Designing a nanobody against a DUF4286 family protein

An arginine stands out among the many acidic side chains at this site on the target, a DUF4286 family protein from Chitinophagaceae. It sits on a strand, close to a loop and a helix. The binder is a 121-residue nanobody. All structures and binding outcomes here are computed estimates, and none has been measured.

Target sequence: MYIVVHHDIADTEDFWASAQRNLPRLPEGGVKRIVNLFPNQSMDKCTCVWEADSIENLDKYLREKVGDSSRESYYQINEATAVGLFG

Starting nanobody: EVQLVESGGGVVQPGGSLRLSCAASGFTLSDYYLYWYRQAAGIERELIASIKTSKSAGYVKSVKGRFTISRDNSENTMYLQMNSLRAEDTGLYYCATDNINDVVTREISHWGQGTLVTVSS

Predicted structure:
């Protein structure tokens, strides 16, 4: 499935270092790939699209990798209605 | 009835300390991710501290080493200890929680009302 994630980021240095380290190591733990990565100008918020088996798998992955650096919210993309999604 | 109630805000001089409290009722904080936000005038709320695991906390760079988020499950309360306060720390401080076990429905994200901290130079 494809999932939208909104991040609010407290420790931006830790968060972005973790992203740089971990994104090339996908797939892992039911998380397949990142489709889009759209940070704001100050890098303390980010909207992403992920391909994963479930929102629960993605939340467990993000909790493990970025831990206490951020707050996440999720929704599953309606693939039939979405524009610009490849998959 | 589910509530988060912040307290401990006030007026303090630069270099001073405050301890903010966020008391939860109607639910158990140990089942939740815990957050502190602040909002300065004319600025969006920013996430400044978070606990999602029991081992460590995350902080924005401007408060790291000065602020400490913690929880006391026996009092069902989270805290923000603020030391070495600066004029730029002035703002409304909000606590927030997310249910660890229900990331899909998002039904149980809670916010407090905010407590004002003023650091006058």
């Amino acid at each position: 499935m494809y999932i939208v994630v909104h991040h609010d980021i407290a420790d931006t240095e830790d968060f972005w270092a973790s992203a740089q380290r971990n994104l090339p190591r996908l797939p892992e733990g039911g998380v397949k790939r990142i489709v889009n990565l759209f940070p704001n100008q100050s890098m303390d918020k980010c909207t992403c699209v992920w391909e994963a088996d479930s929102i629960e798998n993605l939340d467990k992955y993000l909790r493990e990798k970025v831990g206490d650096s951020s707050r996440e919210s999720y929704y599953q993309i309606n693939e039939a209605t979405a524009v610009g999604l490849f998959g | 009835e589910v509530q988060l109630v912040e307290s401990g805000g006030g007026v303090v001089q630069p270099g001073g300390s405050l301890r903010l409290s966020c008391a939860a009722s109607g639910f158990t904080l140990s089942d939740y991710y815990l957050y502190w936000y602040r909002q300065a005038a004319g600025i969006e709320r920013e996430l400044i501290a978070s606990i999602k695991t029991s081992k460590s906390a995350g902080y924005v760079k401007s408060v790291k080493g000065r602020f400490t988020i913690s929880r006391d499950n026996s009092e069902n309360t989270m805290y923000l200890q603020m030391n070495s306060l600066r004029a730029e720390d002035t703002g409304l401080y909000y606590c927030a929680t997310d249910n660890i076990n229900d990331v899909v429905t998002r039904e149980i994200s809670h916010w407090g009302q905010g407590t004002l901290v003023t650091v006058s130079s």

Residues are numbered sequentially along each chain, without an antibody scheme. At the start, the target's arginine, R71, meets binder Y35 in CDR1, Y37 in the framework and D98 in CDR3. CDR2 lies along the target loop around D68, while CDR3 reaches the helix at I55 and D59. Each trial edits the reference, the best design so far, and is compared with it.

Is the D98S+N99D variant a stronger binder than the reference? No, it is predicted to be far weaker. In CDR3, D98 forms a salt bridge with target R71, while N99 has no consistent partner. The variant cannot be placed on the target with confidence. Moving the negative charge one position along probably takes it out of the arginine's reach, though the two edits are not separated.

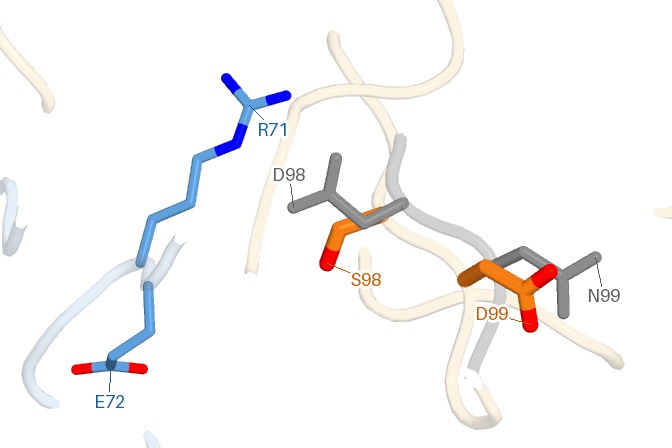
D98S+N99D laid onto the earlier pose near target R71 and E72, with old side chains gray, new ones orange and target residues blue. Only one of the repeated predictions is pictured each time, with dashes for its possible hydrogen bonds; the text goes by what most predictions agree on, which may be fewer bonds.

Is K52R+V104S harmful or helpful? Very harmful, according to the prediction. In CDR2, K52 hydrogen bonds to the backbone of target G67 and S70 and pairs with E72, while V104 in CDR3 rests against target I55. One edit enlarges a well-connected side chain and the other removes a hydrophobic contact, but no reliable complex emerges to show which matters.

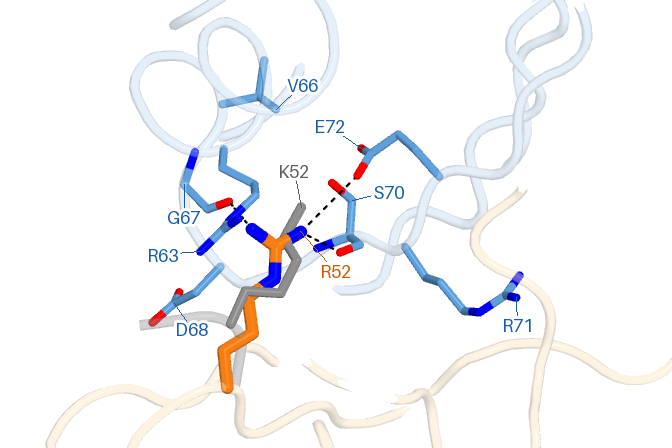
K52R among target G67, D68, S70 and E72.

Does V104S+E107D leave the nanobody binding better or worse than the reference? Better, in the model, and both CDR3 edits are carried forward. Serine gives up the valine's contact with target I55, and binder position 107 has no lasting partner before or after. Binder T53 gains packing against target D68, but the contacts do not clearly explain the improvement. The valine appears dispensable.

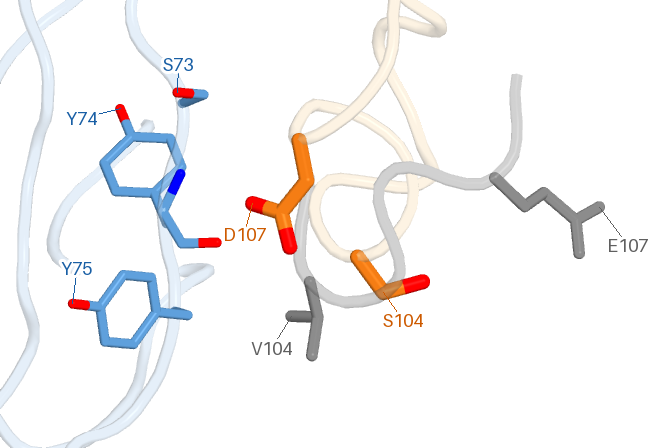
V104S+E107D near target S73, Y74 and Y75, with the old binder laid onto the new pose.

Is the effect of S50A+I51N on affinity positive, negative, or null? Positive, as computed, so this variant becomes the reference. In CDR2, alanine trades the serine's hydrogen bond to the target D68 backbone for light contact with D68 and S70. Binder position 51 only grazes D68 either way, and binder K52 shifts its packing from D68 to G67. A small methyl group may let the loops settle together, though either edit could be responsible.

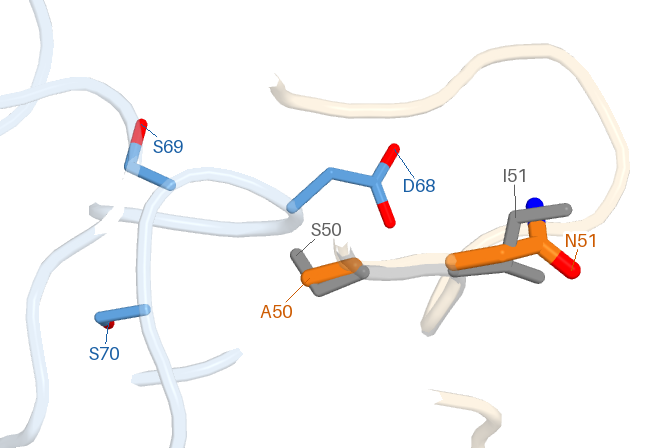
S50A+I51N beside target D68, S69 and S70.

Which better describes A50G+D98F+D107N: a stronger binder than the reference, or a weaker one? A much weaker one, by prediction, with no dependable pose. Glycine removes the methyl group facing the target loop, while the CDR3 edits remove two acids, one paired with target R71 and one brushing it. Replacing that arginine's partner with a bulky, uncharged ring is a plausible cause.

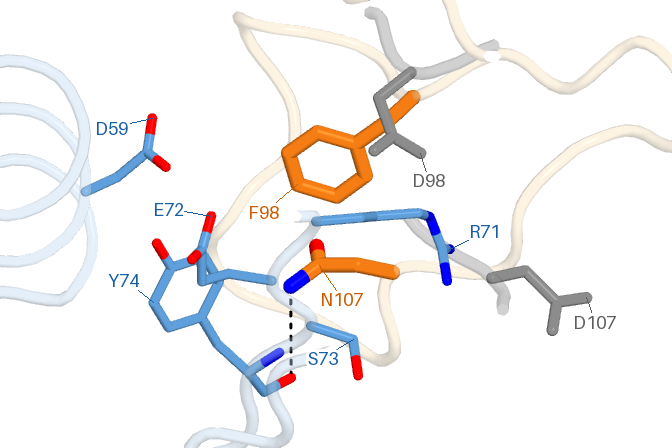
D98F+D107N near target D59, R71, E72 and Y74.

Is the K52R+V103T variant a stronger binder than the reference? No, it is modelled as weaker. Binder R52 keeps the lysine's hydrogen bonds and salt bridge but stops packing against target G67. In CDR3, V103 lies against target I55, E56 and D59, whereas the more polar threonine retains only E56. Framework packing against target D8, I9 and R71 also thins, and binder E46 approaches the like-charged target D44. These costs may outweigh new CDR3 contacts with target D59 and Y74.

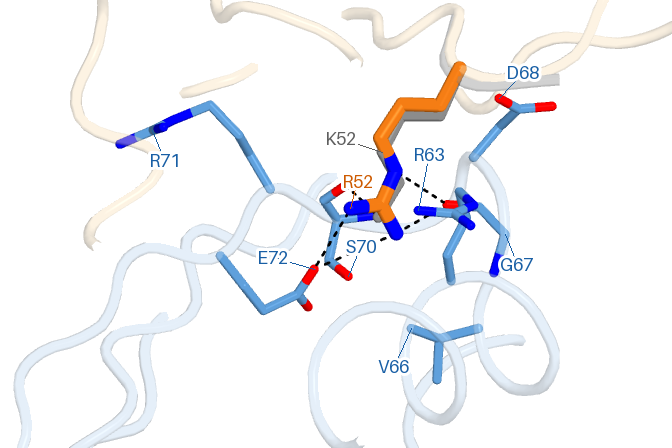
K52R with target R63, G67, S70 and E72.

Is T28N+K52R harmful or helpful? Harmful to predicted binding, apparently. Position 28 in CDR1 engages the target in neither form. Binder R52 again preserves the polar contacts and loses the packing against target G67, which suggests that arginine's broader tip fits less snugly in this particular setting.

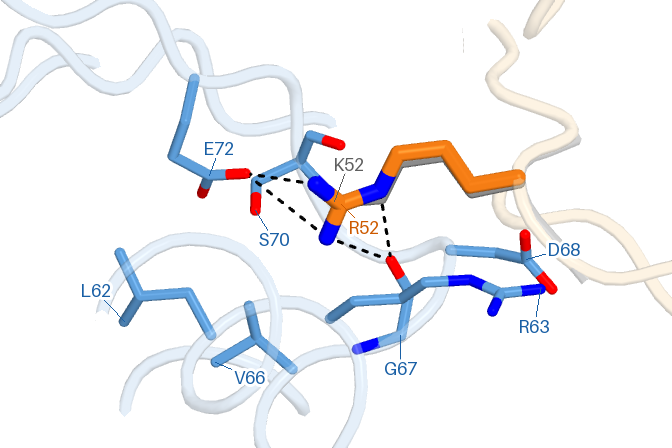
K52R near target L62, G67, D68 and E72.

Does A50S+D98S leave the nanobody binding better or worse than the reference? Worse, the model says. Binder S50 sits against target D68, but the short, neutral S98 loses the salt bridge to target R71. Binder Y37 also stops packing against that arginine. A looser hold on R71 is a likely explanation, although several other contacts change too.

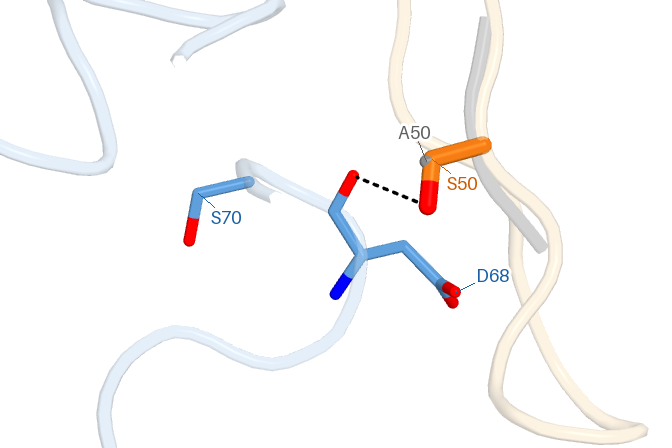
A50S beside target D68 and S70.

Is the effect of K52R+Y59K+V103T on affinity positive, negative, or null? The predicted effect is positive, and all three edits enter the reference. Binder R52 keeps the lysine's polar contacts, trades packing on target G67 for R63, and adds a hydrogen bond to S70. Binder T103 again touches only target E56. In CDR2, Y59 skims target A10 and D11, whereas K59 has no regular partner. The framework gains contacts from R45 to target K45 and from L47 to target R71.

Only Y59K separates this variant from the less favored K52R+V103T, so it makes the difference in this combination. Its effect seems indirect: losing the ring may let the binder reseat, or the positive charge may suit the acidic surroundings.

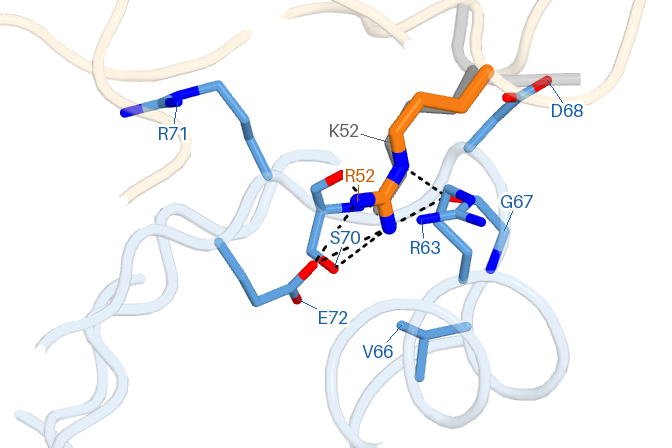
K52R among target R63, G67, D68, S70 and E72.

Which better describes A50S+S54K+D107F: a stronger binder than the reference, or a weaker one? A far weaker one, as modelled. Binder position 50 still meets target D68, and position 54 in CDR2 stays unengaged. Binder F107 loses the aspartate's faint contacts with target R71 and S73. The whole pose shifts, shedding contacts with target K45, E56 and D59, but no single edit can be blamed.

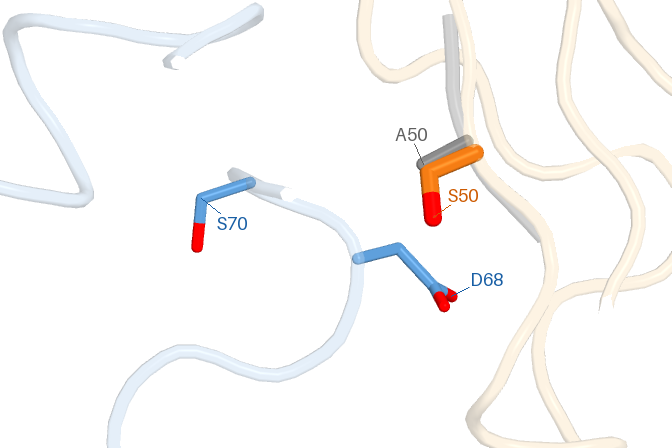
A50S next to target D68 and S70.

Is the N51L+S54Y+G58Y variant a stronger binder than the reference? No, its computed binding is weaker. All three edits add hydrophobic surface to CDR2 without finding a new partner. Position 51 still just brushes target D68, and positions 54 and 58 remain without stable contacts. The contacts leave the decline unexplained.

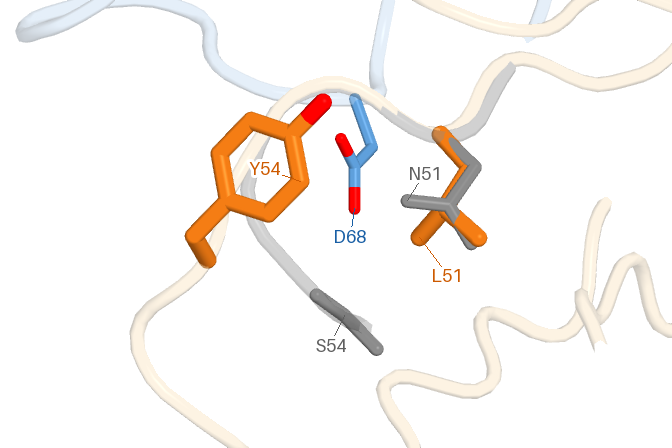
N51L+S54Y near target D68.

Is A50H+G58Y harmful or helpful? Strongly harmful, the prediction suggests, and no trustworthy pose is found. Binder A50 now nestles against target D68, while binder G58 has no persistent contact. Both small residues become rings, which may crowd the space between CDR2 and the target loop.

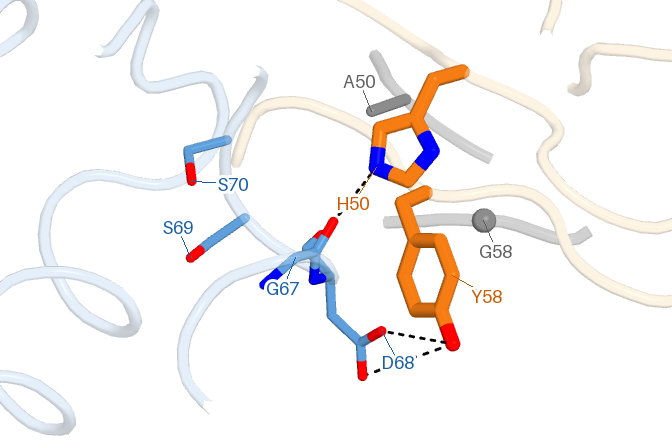
A50H+G58Y along target G67, D68, S69 and S70.

Does R106Q+I108R leave the nanobody binding better or worse than the reference? It is expected to bind worse. In CDR3, R106 forms a salt bridge with target D59, lies against Y74 and hydrogen bonds through its backbone to R71. Glutamine keeps none of this. Binder I108 packs against target R71, whereas R108 merely grazes Y74, perhaps repelled by the like charge. The pose shifts, and relieving the closeness of binder R106 to the positive target R63 seems not to compensate.

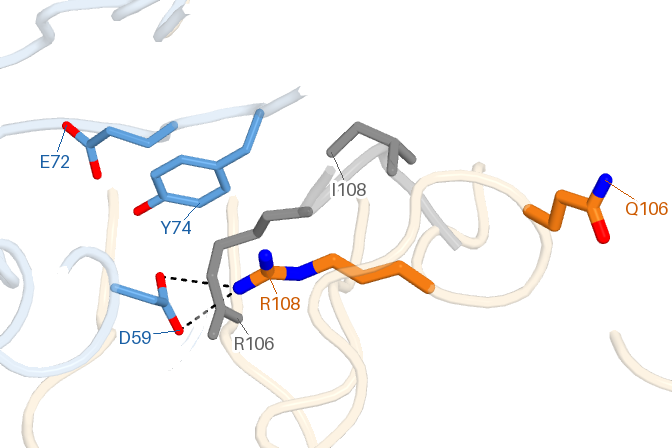
R106Q+I108R near target D59, E72 and Y74, with the old binder laid onto the new pose.

Is the effect of A50N+K59N on affinity positive, negative, or null? Sharply negative, by computation. Binder N50 replaces packing against target D68 with hydrogen bonds to the G67 and S70 backbone, and binder position 59 loses its charge while staying unpaired. Meanwhile binder R52 loses hydrogen bonds to target D68 and S70, and Y33 loses one to target R63. The asparagine may compete for a loop that R52 already serves, so new hydrogen bonds need not be a net gain.

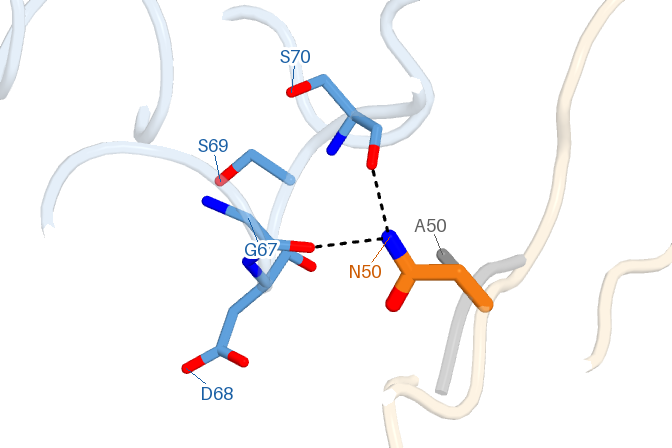
A50N beside target G67, D68, S69 and S70.

Which better describes A50S+R52K+S104V: a stronger binder than the reference, or a weaker one? A much weaker one in the model, although each edit restores a starting residue. Binder S50 adds a hydrogen bond to the target S70 backbone, but K52 lacks the arginine's packing against R63 and its extra bond to S70. Binder V104 only skims target I55 and Y74, as serine does, and R106 loses packing against target D59. The preferred residue at binder position 52 seems to depend on the rest of the design.

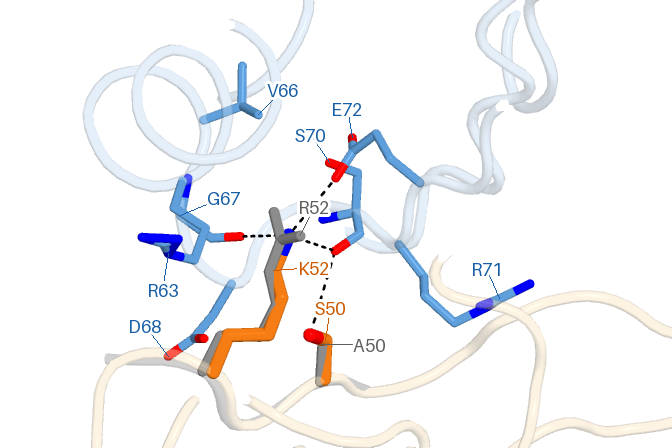
A50S+R52K among target R63, D68, S70 and E72.

Is the A50R+S104G variant a stronger binder than the reference? No, it is predicted to be far weaker, and its placement is uncertain. A long arginine probably cannot fit where binder A50 meets target D68, despite the attractive charge. Glycine also removes a side chain lightly touching target I55 and Y74, and may loosen CDR3.

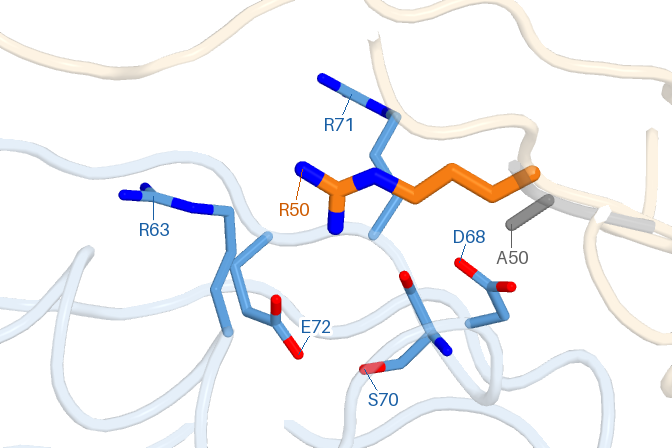
A50R laid onto the earlier pose near target R63, D68, S70 and E72.

Is T103N+S104Y harmful or helpful? Harmful, as far as the model can tell. Binder N103 loses the threonine's contact with target E56, and Y104, for all its size, still only brushes I55 and Y74. The salt bridge from binder D98 to target R71 disappears too, suggesting that these edits disturb other parts of CDR3.

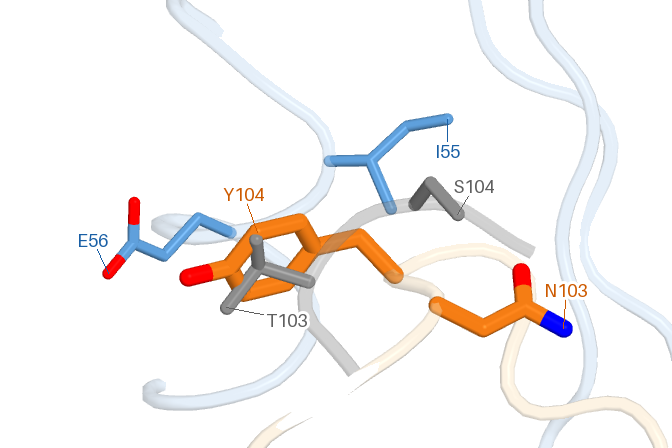
T103N+S104Y near target I55 and E56, with the old binder laid onto the new pose.

Does K59Y+D98E+T103V leave the nanobody binding better or worse than the reference? Far worse, by prediction. Binder E98 keeps the salt bridge with target R71, V103 keeps the contact with E56, and Y59 again grazes A10 and D11. New salt bridges reach target D68 and E13, yet the framework loses contacts with target D8, K45 and R71. The returning tyrosine or the longer acid may unsettle the framework's fit.

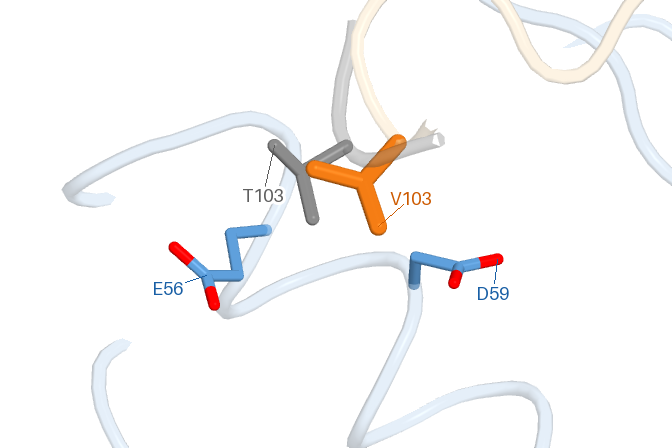
T103V beside target E56 and D59.

The best design overall is the reference established by K52R+Y59K+V103T. It carries S50A+I51N+K52R+Y59K+V103T+V104S+E107D, has a confidently modelled interface, and is predicted to bind far better than the start.

Final nanobody: EVQLVESGGGVVQPGGSLRLSCAASGFTLSDYYLYWYRQAAGIERELIAANRTSKSAGKVKSVKGRFTISRDNSENTMYLQMNSLRAEDTGLYYCATDNINDTSTRDISHWGQGTLVTVSS

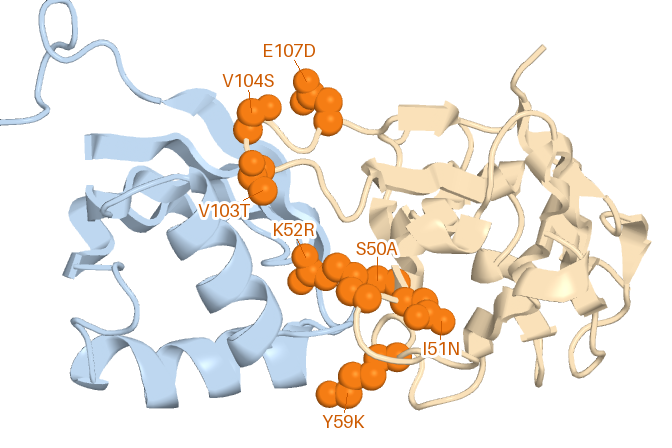
The whole final complex, with the target pale blue, the binder pale orange and side chains that differ from the start as orange spheres.

What does this target want from a binder? The predictions favor surrounding target R71 with an aspartate at binder position 98, tyrosines at 35 and 37, and the hydrophobic L47 and I108. Against the target loop around D68, they favor a small alanine at 50, a hydrogen-bonding threonine at 53, and a positive residue at 52 that reaches target E72. Arginine is favored there only in the company of binder K59 and T103. Along the helix, binder Y33 holds target R63, a compact branched residue at 103 meets target E56, and binder R106 pairs with target D59. A serine suffices at binder position 104.

The predictions disfavor variants that replace binder D98 or R106, swap the alanine at 50, or add bulk to CDR2 with nothing to touch, though these lessons come from edits made in groups. Above all, they favor keeping the loops and framework seated together over adding a hydrogen bond or salt bridge at their expense.